Researcher: The target is a STAS domain-containing protein from Sporomusaceae: MSIWVKADSQQVYINISGDVFTEHIELLQSSLLEHLYYGYRRIVLNMNDVRNFDHNGLAMLRFVRERFAKYGGVIILEDAKGHVGEF

The starting binder is a 126-residue nanobody: EVQLVESGGGLVQAGDSLRLSCTASGRTSSIIPVAWFRQAPGKEREFVSVIFLRTGITDYADSVRGRFSISADSAKNTVYLQMNSLKPEDTAVYYCAVILVDGGPLVRNAESYVHWGQGTQVTVSS

The two are predicted to dock like this:
């Protein structure tokens, strides 16, 4: 799993690529939550270059989305391959 | 359960340096940021510095920016606070504290922190 991050004053753009296995889920969760805690409220998460996405990642993304929503934030998925489906 | 132990405090002269350590044990994988707070006699705890362990992002209170530096050694589960150019106004008990994955997002607010160390005294004489 590779992560590329670009942030501006309005949002964080995150591109993940490669294989996202079970052992990567906790790292991804922590990375997303750290942006919320630093003060960002808008993340665009691009998953278009992900080959395999572990099914435990769906629950993690929903948890993080709910955490962002609690504080007025949003996570936008770009997921052309449908790894997560309805989000 | 997360447990935090601070060390490295002491009595120094104005202008001296000290390095504080905060070592975490227990379920450390749930830690999102680690922060330092300090409390002088008769005052409330105030934010000093924070580090986000995955992204490496750091932040500082204005009163210490440029003099203090926060860093982490993930292999040792330890966060350091390097304090340079110490002033008598820096005299306080220094605490490390953590927010976990299910905690609040306001990292400068002490109320967001769920586990605290016992504290280490820093005394800066003039």
């Amino acid at each position: 799993m590779s992560i590329w991050v670009k942030a501006d004053s309005q949002q964080v753009y995150i591109n993940i690529s490669g294989d996202v296995f079970t052992e990567h889920i906790e790292l991804l969760q922590s990375s997303l939550l750290e942006h919320l805690y630093y003060g960002y409220r808008r993340i665009v998460l691009n998953m278009n270059d992900v080959r395999n996405f572990d099914h435990n990642g769906l629950a993690m993304l929903r948890f993080v989305r709910e955490r962002f929503a609690k504080y007025g934030g949003v996570i936008i998925l770009e997921d052309a391959k449908g790894h997560v489906g309805e989000f | 359960e997360v447990q935090l132990v601070e060390s490295g405090g002491g009595l120094v002269q104005a202008g001296d340096s000290l390095r504080l350590s905060c070592t975490a044990s227990g379920r450390t994988s749930s830690i999102i940021p680690v922060a330092w707070f300090r409390q002088a006699p008769g005052k409330e705890r105030e934010f000093v510095s924070v580090i986000f362990l995955r992204t490496g992002i750091t932040d500082y209170a204005d009163s210490v920016r440029g003099r203090f530096s926060i860093s982490a050694d993930s292999a040792k589960n330890t966060v350091y606070l390097q304090m340079n150019s110490l002033k008598p106004e820096d005299t306080a008990v220094y605490y490390c504290a953590v927010i976990l994955v299910d905690g609040g997002p306001l990292v400068r607010n002490a109320e967001s922190y769920v586990h605290w160390g016992q504290g280490t005294q820093v005394t800066v004489s003039s």

How does it sit on the target?

Modeller: All structures and binding outcomes here are computed, not measured. Numbering runs sequentially along each chain, without an antibody scheme.

The nanobody covers a mostly helical surface. Target Y37 is surrounded by binder I32 and P33 from CDR1, F52 from CDR2, and I99, P105 and V107 from CDR3, and has backbone hydrogen bonds with binder L100, V101 and G103. Target E34 hydrogen-bonds with binder L53, R54 and T55 in CDR2. Farther out, binder S29 bonds to target E26, and binder I57 rests against target Y38.

Researcher: The first trial makes I99L, L100I and G104K in the binder's CDR3. Is the effect on affinity enhancing, neutral or detrimental?

Modeller: Detrimental, by a large predicted margin. Binder I99 and L100 originally contact target Y37, while binder G104 just grazes target Y37, R67 and Y71. The variant has no reliable pose. Replacing glycine with lysine may restrict the loop or bring a positive charge near target R67, but the three edits cannot be separated.

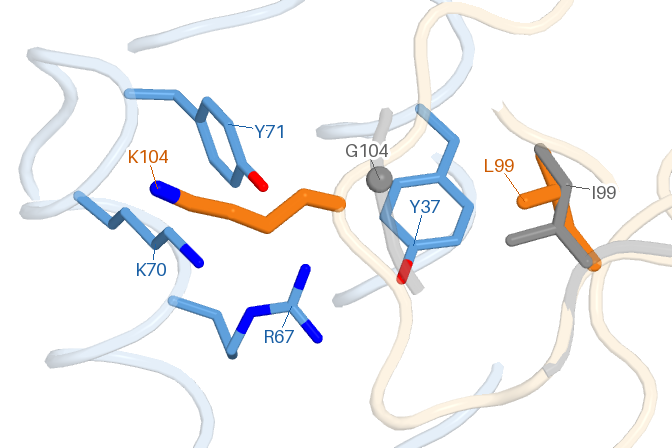
G104K and I99L are overlaid on the earlier pose near target Y37, R67, K70 and Y71, with old side chains gray, new ones orange and target residues blue. Here and below, any dashes link polar atoms that lie close in one sampled model; some don't hold up in repeat predictions, and the text doesn't count them.

Researcher: Does combining S29L, T55S and V101P improve binding, or is it a liability?

Modeller: It's a predicted liability. In the starting design, binder S29 and T55 hydrogen-bond to target E26 and E34 respectively, and binder V101 contacts target L33 and Y37. Leucine removes a hydroxyl, serine a methyl and proline a backbone NH. With the variant's placement uncertain, the contacts cannot say which matters.

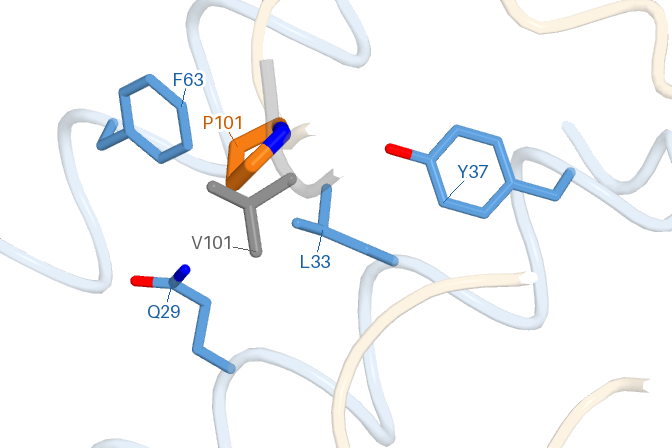
V101P is shown beside target Q29, L33, Y37 and F63.

Researcher: Do P33V, L100Y and P105V leave binding unchanged?

Modeller: No, predicted binding goes down sharply. All three binder positions start in contact with target Y37, and P105 also meets target Y71. No dependable pose emerges. Losing two prolines could loosen the loops, and the added tyrosine could crowd them.

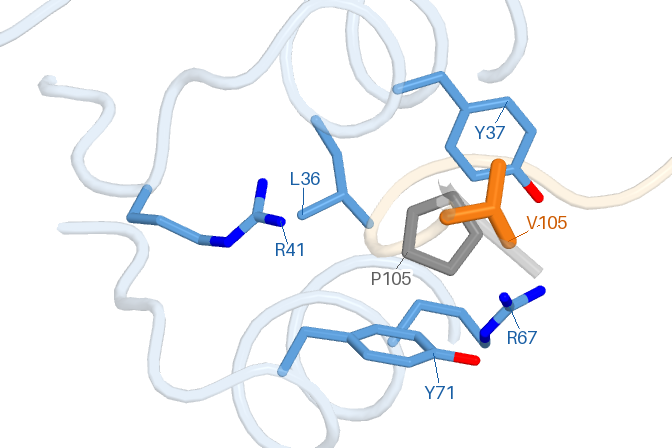
P105V is overlaid on the earlier pose near target L36, Y37, R67 and Y71.

Researcher: Is binding gained or reduced with I32K and T55N?

Modeller: Greatly reduced, in the prediction. Binder I32 lies against target S30, L33, E34 and Y37, where a lysine's charge may be costly to bury. Asparagine also replaces the hydroxyl that binder T55 offers target E34. Either could contribute, but the new contacts are unresolved.

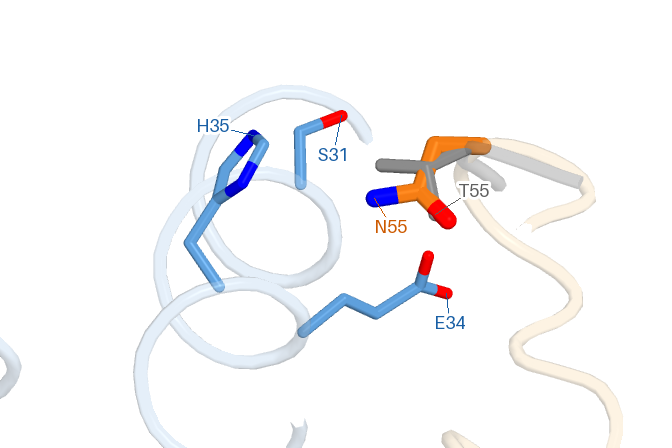
T55N is overlaid on the earlier pose beside target S31, E34 and H35.

Researcher: Do F52N, L53D and R54Y make the binder stick better?

Modeller: No, they make modelled binding much worse. This CDR2 stretch normally surrounds target E34, with binder F52 also touching target Y37 and Y38, and binder R54 reaching target L27 and S30. The variant cannot be placed reliably. Plausibly, asparagine gives up aromatic packing, while adding aspartate and removing arginine makes the loop less welcoming to a glutamate.

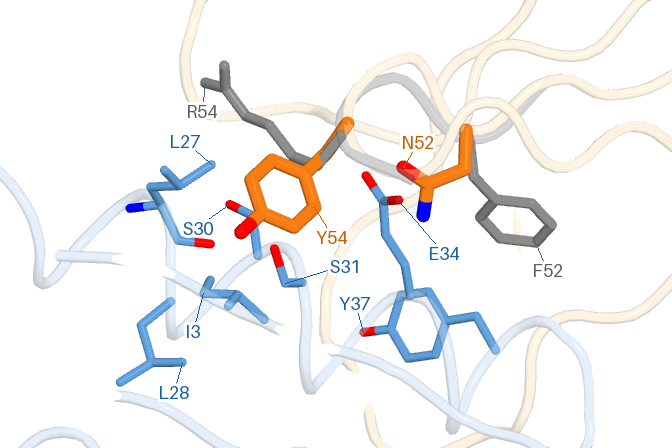
R54Y and F52N are overlaid on the earlier pose near target L27, S30, E34 and Y37.

Researcher: Would P33T with T55V hurt how the binder sticks?

Modeller: Yes, it's predicted to hurt badly. Binder P33 starts against target Y37, and binder T55 bonds to target E34. Valine resembles threonine in shape but lacks its hydroxyl, so a lost hydrogen bond is a reasonable suspect. There is no trustworthy pose, though, and removing the proline may matter too.

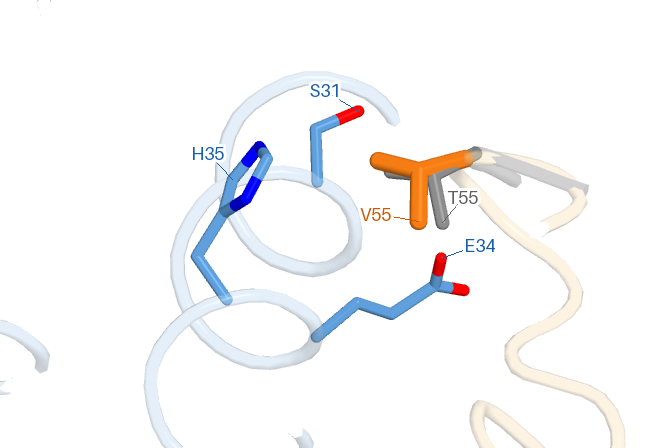
T55V is overlaid on the earlier pose beside target S31, E34 and H35.

Researcher: How would you classify S29N with L100V: enhancing, neutral or detrimental?

Modeller: Neutral, as predicted affinity hardly moves. Binder position 29 trades its bond to target E26 for a backbone hydrogen bond with target S30. Binder V100 only brushes target Y37, and binder P33 loses its packing there, while binder V101 gains target F63. These changes may offset each other. The starting design remains the running best.

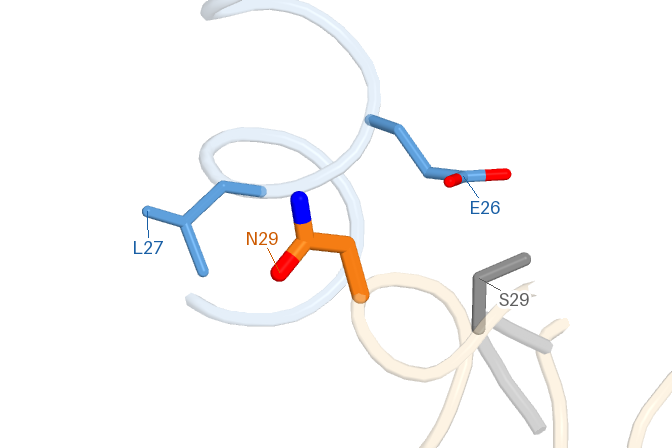
S29N is shown with target E26 and L27.

Researcher: Is P105W alone an improvement or a liability?

Modeller: A severe liability in the prediction. Binder P105 fits against target Y37 and Y71, and with tryptophan there is no convincing pose. This edit is isolated, so the position clearly matters. The likely reason is that the indole is too bulky or that CDR3 depends on proline's constrained backbone.

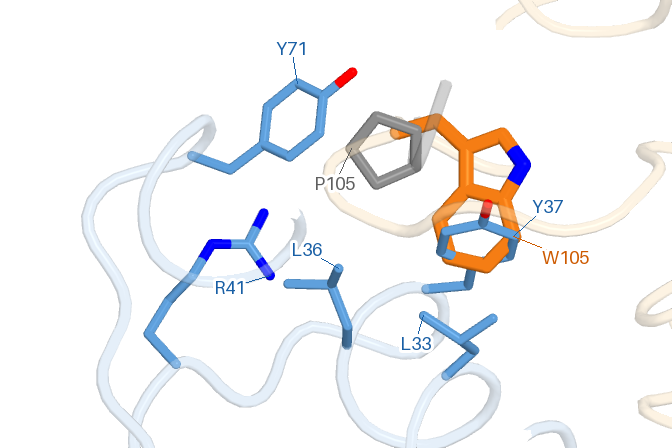
P105W is overlaid on the earlier pose near target L36, Y37, R41 and Y71.

Researcher: Does V101R leave binding unchanged?

Modeller: Yes, predicted binding is about the same, although the pose moves. Binder position 101 exchanges contacts with target L33 and Y37 for packing against target F63 and a backbone hydrogen bond with target R67. Binder G103 gains a bond to target Y71, and binder P105 gains contacts with target L36 and Y37. Meanwhile, CDR1 loses contacts with target E26, S30 and L33. The interface seems to rearrange without net benefit, and the edit is dropped.

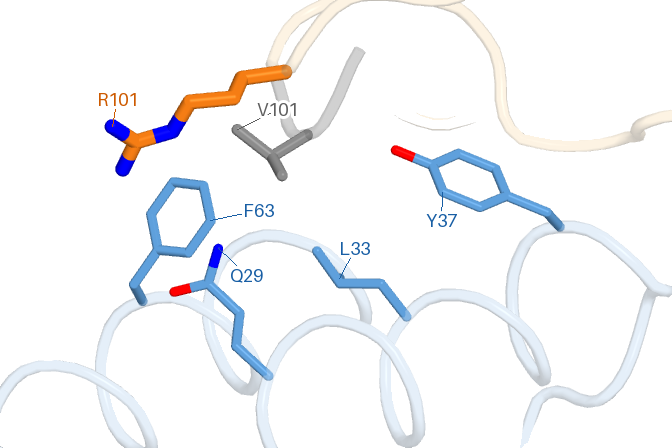
V101R is shown beside target Q29, L33, Y37 and F63.

Researcher: Is binding gained or reduced with F52W and I57L?

Modeller: Computed binding is heavily reduced. Both original binder residues lean on target Y38, and F52 also meets target E34 and Y37. A larger ring beside a differently branched neighbour may not fit, but the pose is too uncertain to confirm that.

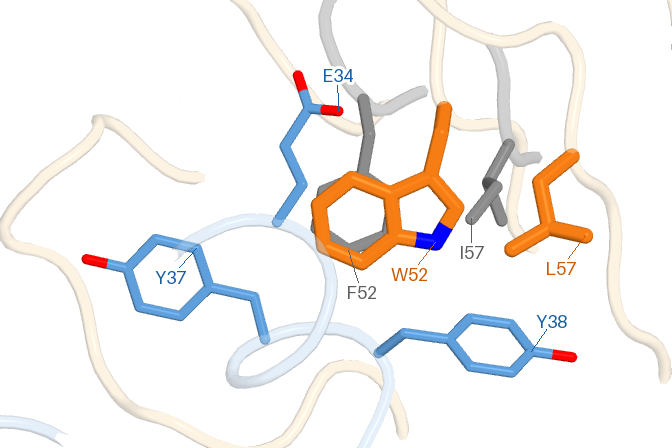
F52W and I57L are shown with target E34, Y37 and Y38.

Researcher: Does T55S by itself make the binder stick better?

Modeller: Yes, it improves predicted binding and becomes the running best. Binder S55 keeps the backbone and side-chain hydrogen bonds with target E34 while giving up threonine's packing there. Elsewhere, binder V101 gains contact with target F63. The inference is that target E34 suits a small hydroxyl side chain and has no need of the methyl.

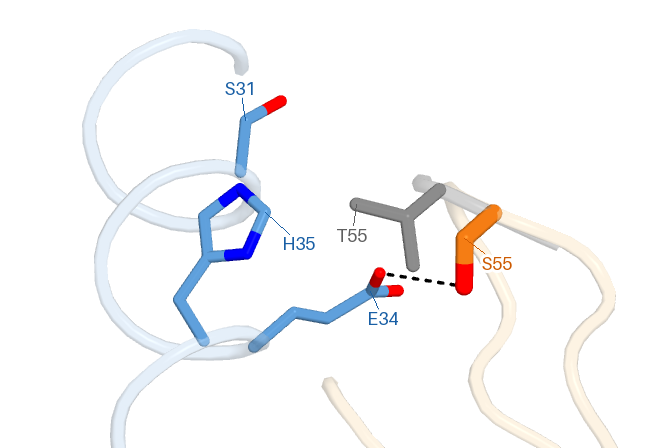
T55S is shown beside target S31, E34 and H35.

Researcher: With S55 carried forward, would P33L, I57R and V101P hurt?

Modeller: No, they're predicted to help, and all three join the running best. Binder P33 hardly reaches target Y37 in the S55 design, whereas leucine packs against it. Binder R57 preserves contact with target Y38, a partner that can suit arginine's long chain and flat, charged tip. Binder P101 retains valine's packing with target Q29, L33 and F63 and its backbone bonds with target Y37 and R67. Binder D102 adds a backbone bond with target R67. Fuller packing and a stiffer CDR3 are both plausible, but no single edit earns the credit.

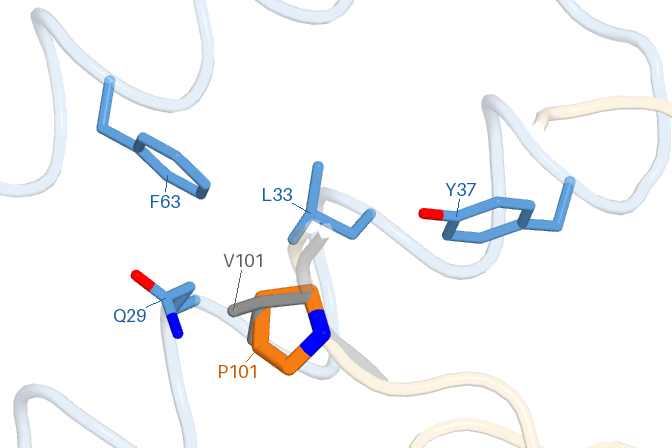
V101P is shown with target Q29, L33, Y37 and F63.

Researcher: Is S29L enhancing, neutral or detrimental on this design?

Modeller: Neutral in the prediction, so serine stays. Binder L29 rests against target E26 instead of hydrogen-bonding to it, and makes a backbone bond with target S30. The binder's own S30 takes over bonding to target E26, which may compensate. Binder R54 gains target S31, while binder L100 loses its bond with target Y37. This variant contains all three edits from the second trial, so their effect appears to depend on the surrounding sequence.

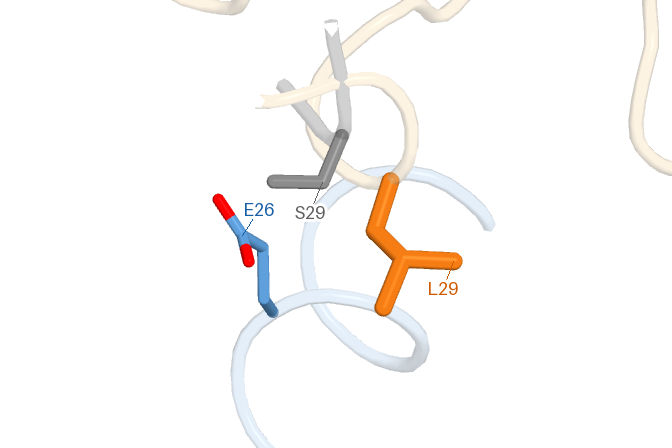
S29L is shown beside target E26.

Researcher: Does P101H improve binding, or is it a liability?

Modeller: It's a predicted liability. Histidine keeps contact with target F63 and R67 but loses target Q29, L33 and Y37. Binder L100 and D102 lose backbone bonds, and binder I32 loses target S30. A compact side chain may seat the loop better. However, arginine sheds some of the same contacts without penalty in the starting design, so that explanation is incomplete.

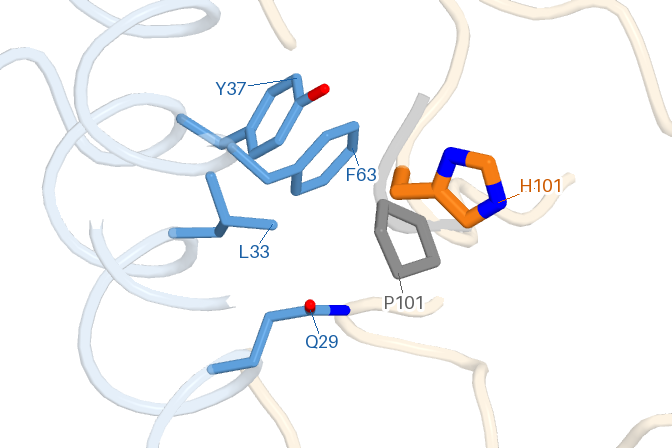
P101H is shown near target Q29, L33, Y37 and F63.

Researcher: Does R57K leave binding unchanged?

Modeller: Yes, modelled binding is essentially unchanged, and R57 stays. Both side chains lie against target Y38. Each offers a long hydrocarbon stem and a positive charge, suggesting that arginine's particular tip is unnecessary.

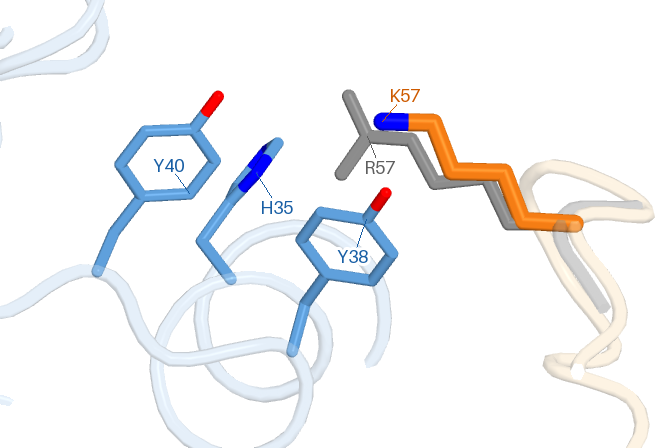
R57K is shown with target H35, Y38 and Y40.

Researcher: Is binding gained or reduced with F52Y and I99L?

Modeller: Gained, by prediction, and both enter the running best. Binder Y52 keeps the ring's contacts with target E34, Y37 and Y38, and binder L99 still meets target Y37. Binder D102 loses its backbone bond with target R67. These conservative edits may refine the fit, but the contacts do not explain the gain or assign it to either.

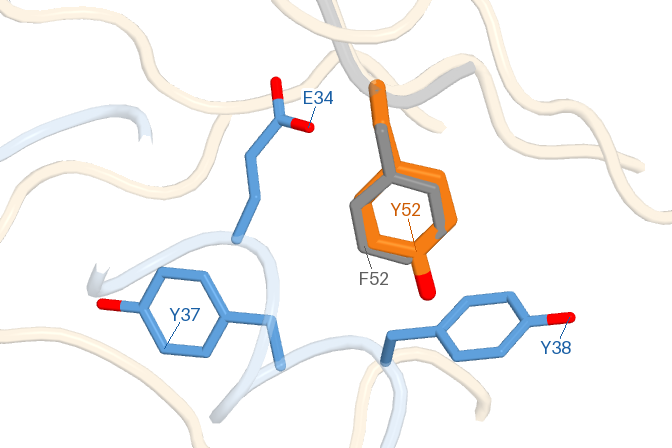
F52Y is shown beside target E34, Y37 and Y38.

Researcher: Would I32L with Y52N hurt binding?

Modeller: Yes, it's predicted to hurt greatly. Binder I32 and Y52 both press against target E34 and Y37, and the variant has no credible pose. Both trials with asparagine at binder position 52 fare very poorly, which suggests the ring matters, though neither isolates it. Leucine's different branching could also contribute.

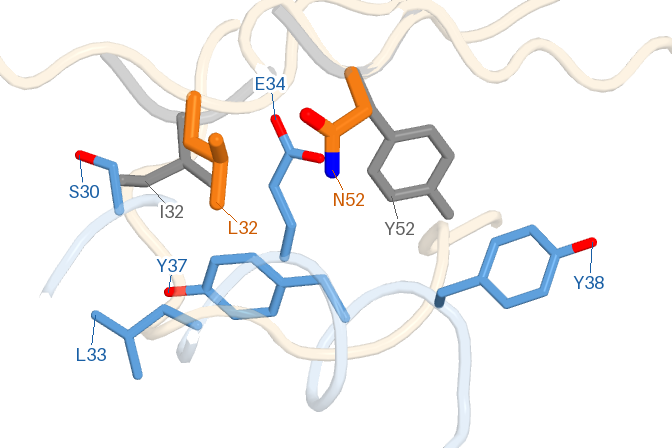
I32L and Y52N are overlaid on the earlier pose near target S30, L33, E34, Y37 and Y38.

Researcher: Which design is best overall?

Modeller: The one carrying P33L, F52Y, T55S, I57R, I99L and V101P. Its predicted binding is far better than the starting design's, and its interface is modelled with confidence.

Its sequence is: EVQLVESGGGLVQAGDSLRLSCTASGRTSSIILVAWFRQAPGKEREFVSVIYLRSGRTDYADSVRGRFSISADSAKNTVYLQMNSLKPEDTAVYYCAVLLPDGGPLVRNAESYVHWGQGTQVTVSS

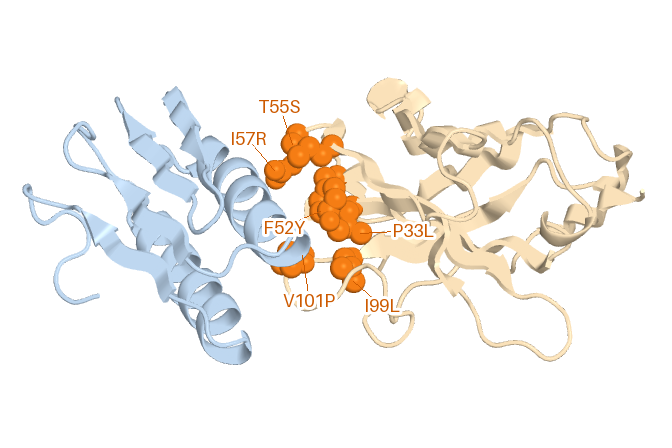
The whole final complex shows the target in pale blue, the binder in pale orange and side chains that differ from the start as orange spheres.

Researcher: What does this target want from a binder?

Modeller: The predictions favor hydrophobic packing around target Y37, supplied by binder I32, L33, L99 and V107, along with backbone hydrogen bonds from CDR3. They favor a single aromatic ring at binder position 52, spanning target E34, Y37 and Y38. Target E34 also takes backbone bonds with binder positions 53 to 55 and a small hydroxyl side chain at 55, preferably serine.

Proline suits binder position 101, against target Q29, L33 and F63, and binder position 105, against target Y71. Arginine and lysine serve about equally at binder position 57, and binder position 29 tolerates change.

The clearest things to avoid in the binder are tryptophan at 105 and histidine at 101. With less certainty, because the edits come in groups, the predictions also disfavor charge at 32, 53 or 104, asparagine or tryptophan at 52, and losing the hydroxyl at 55.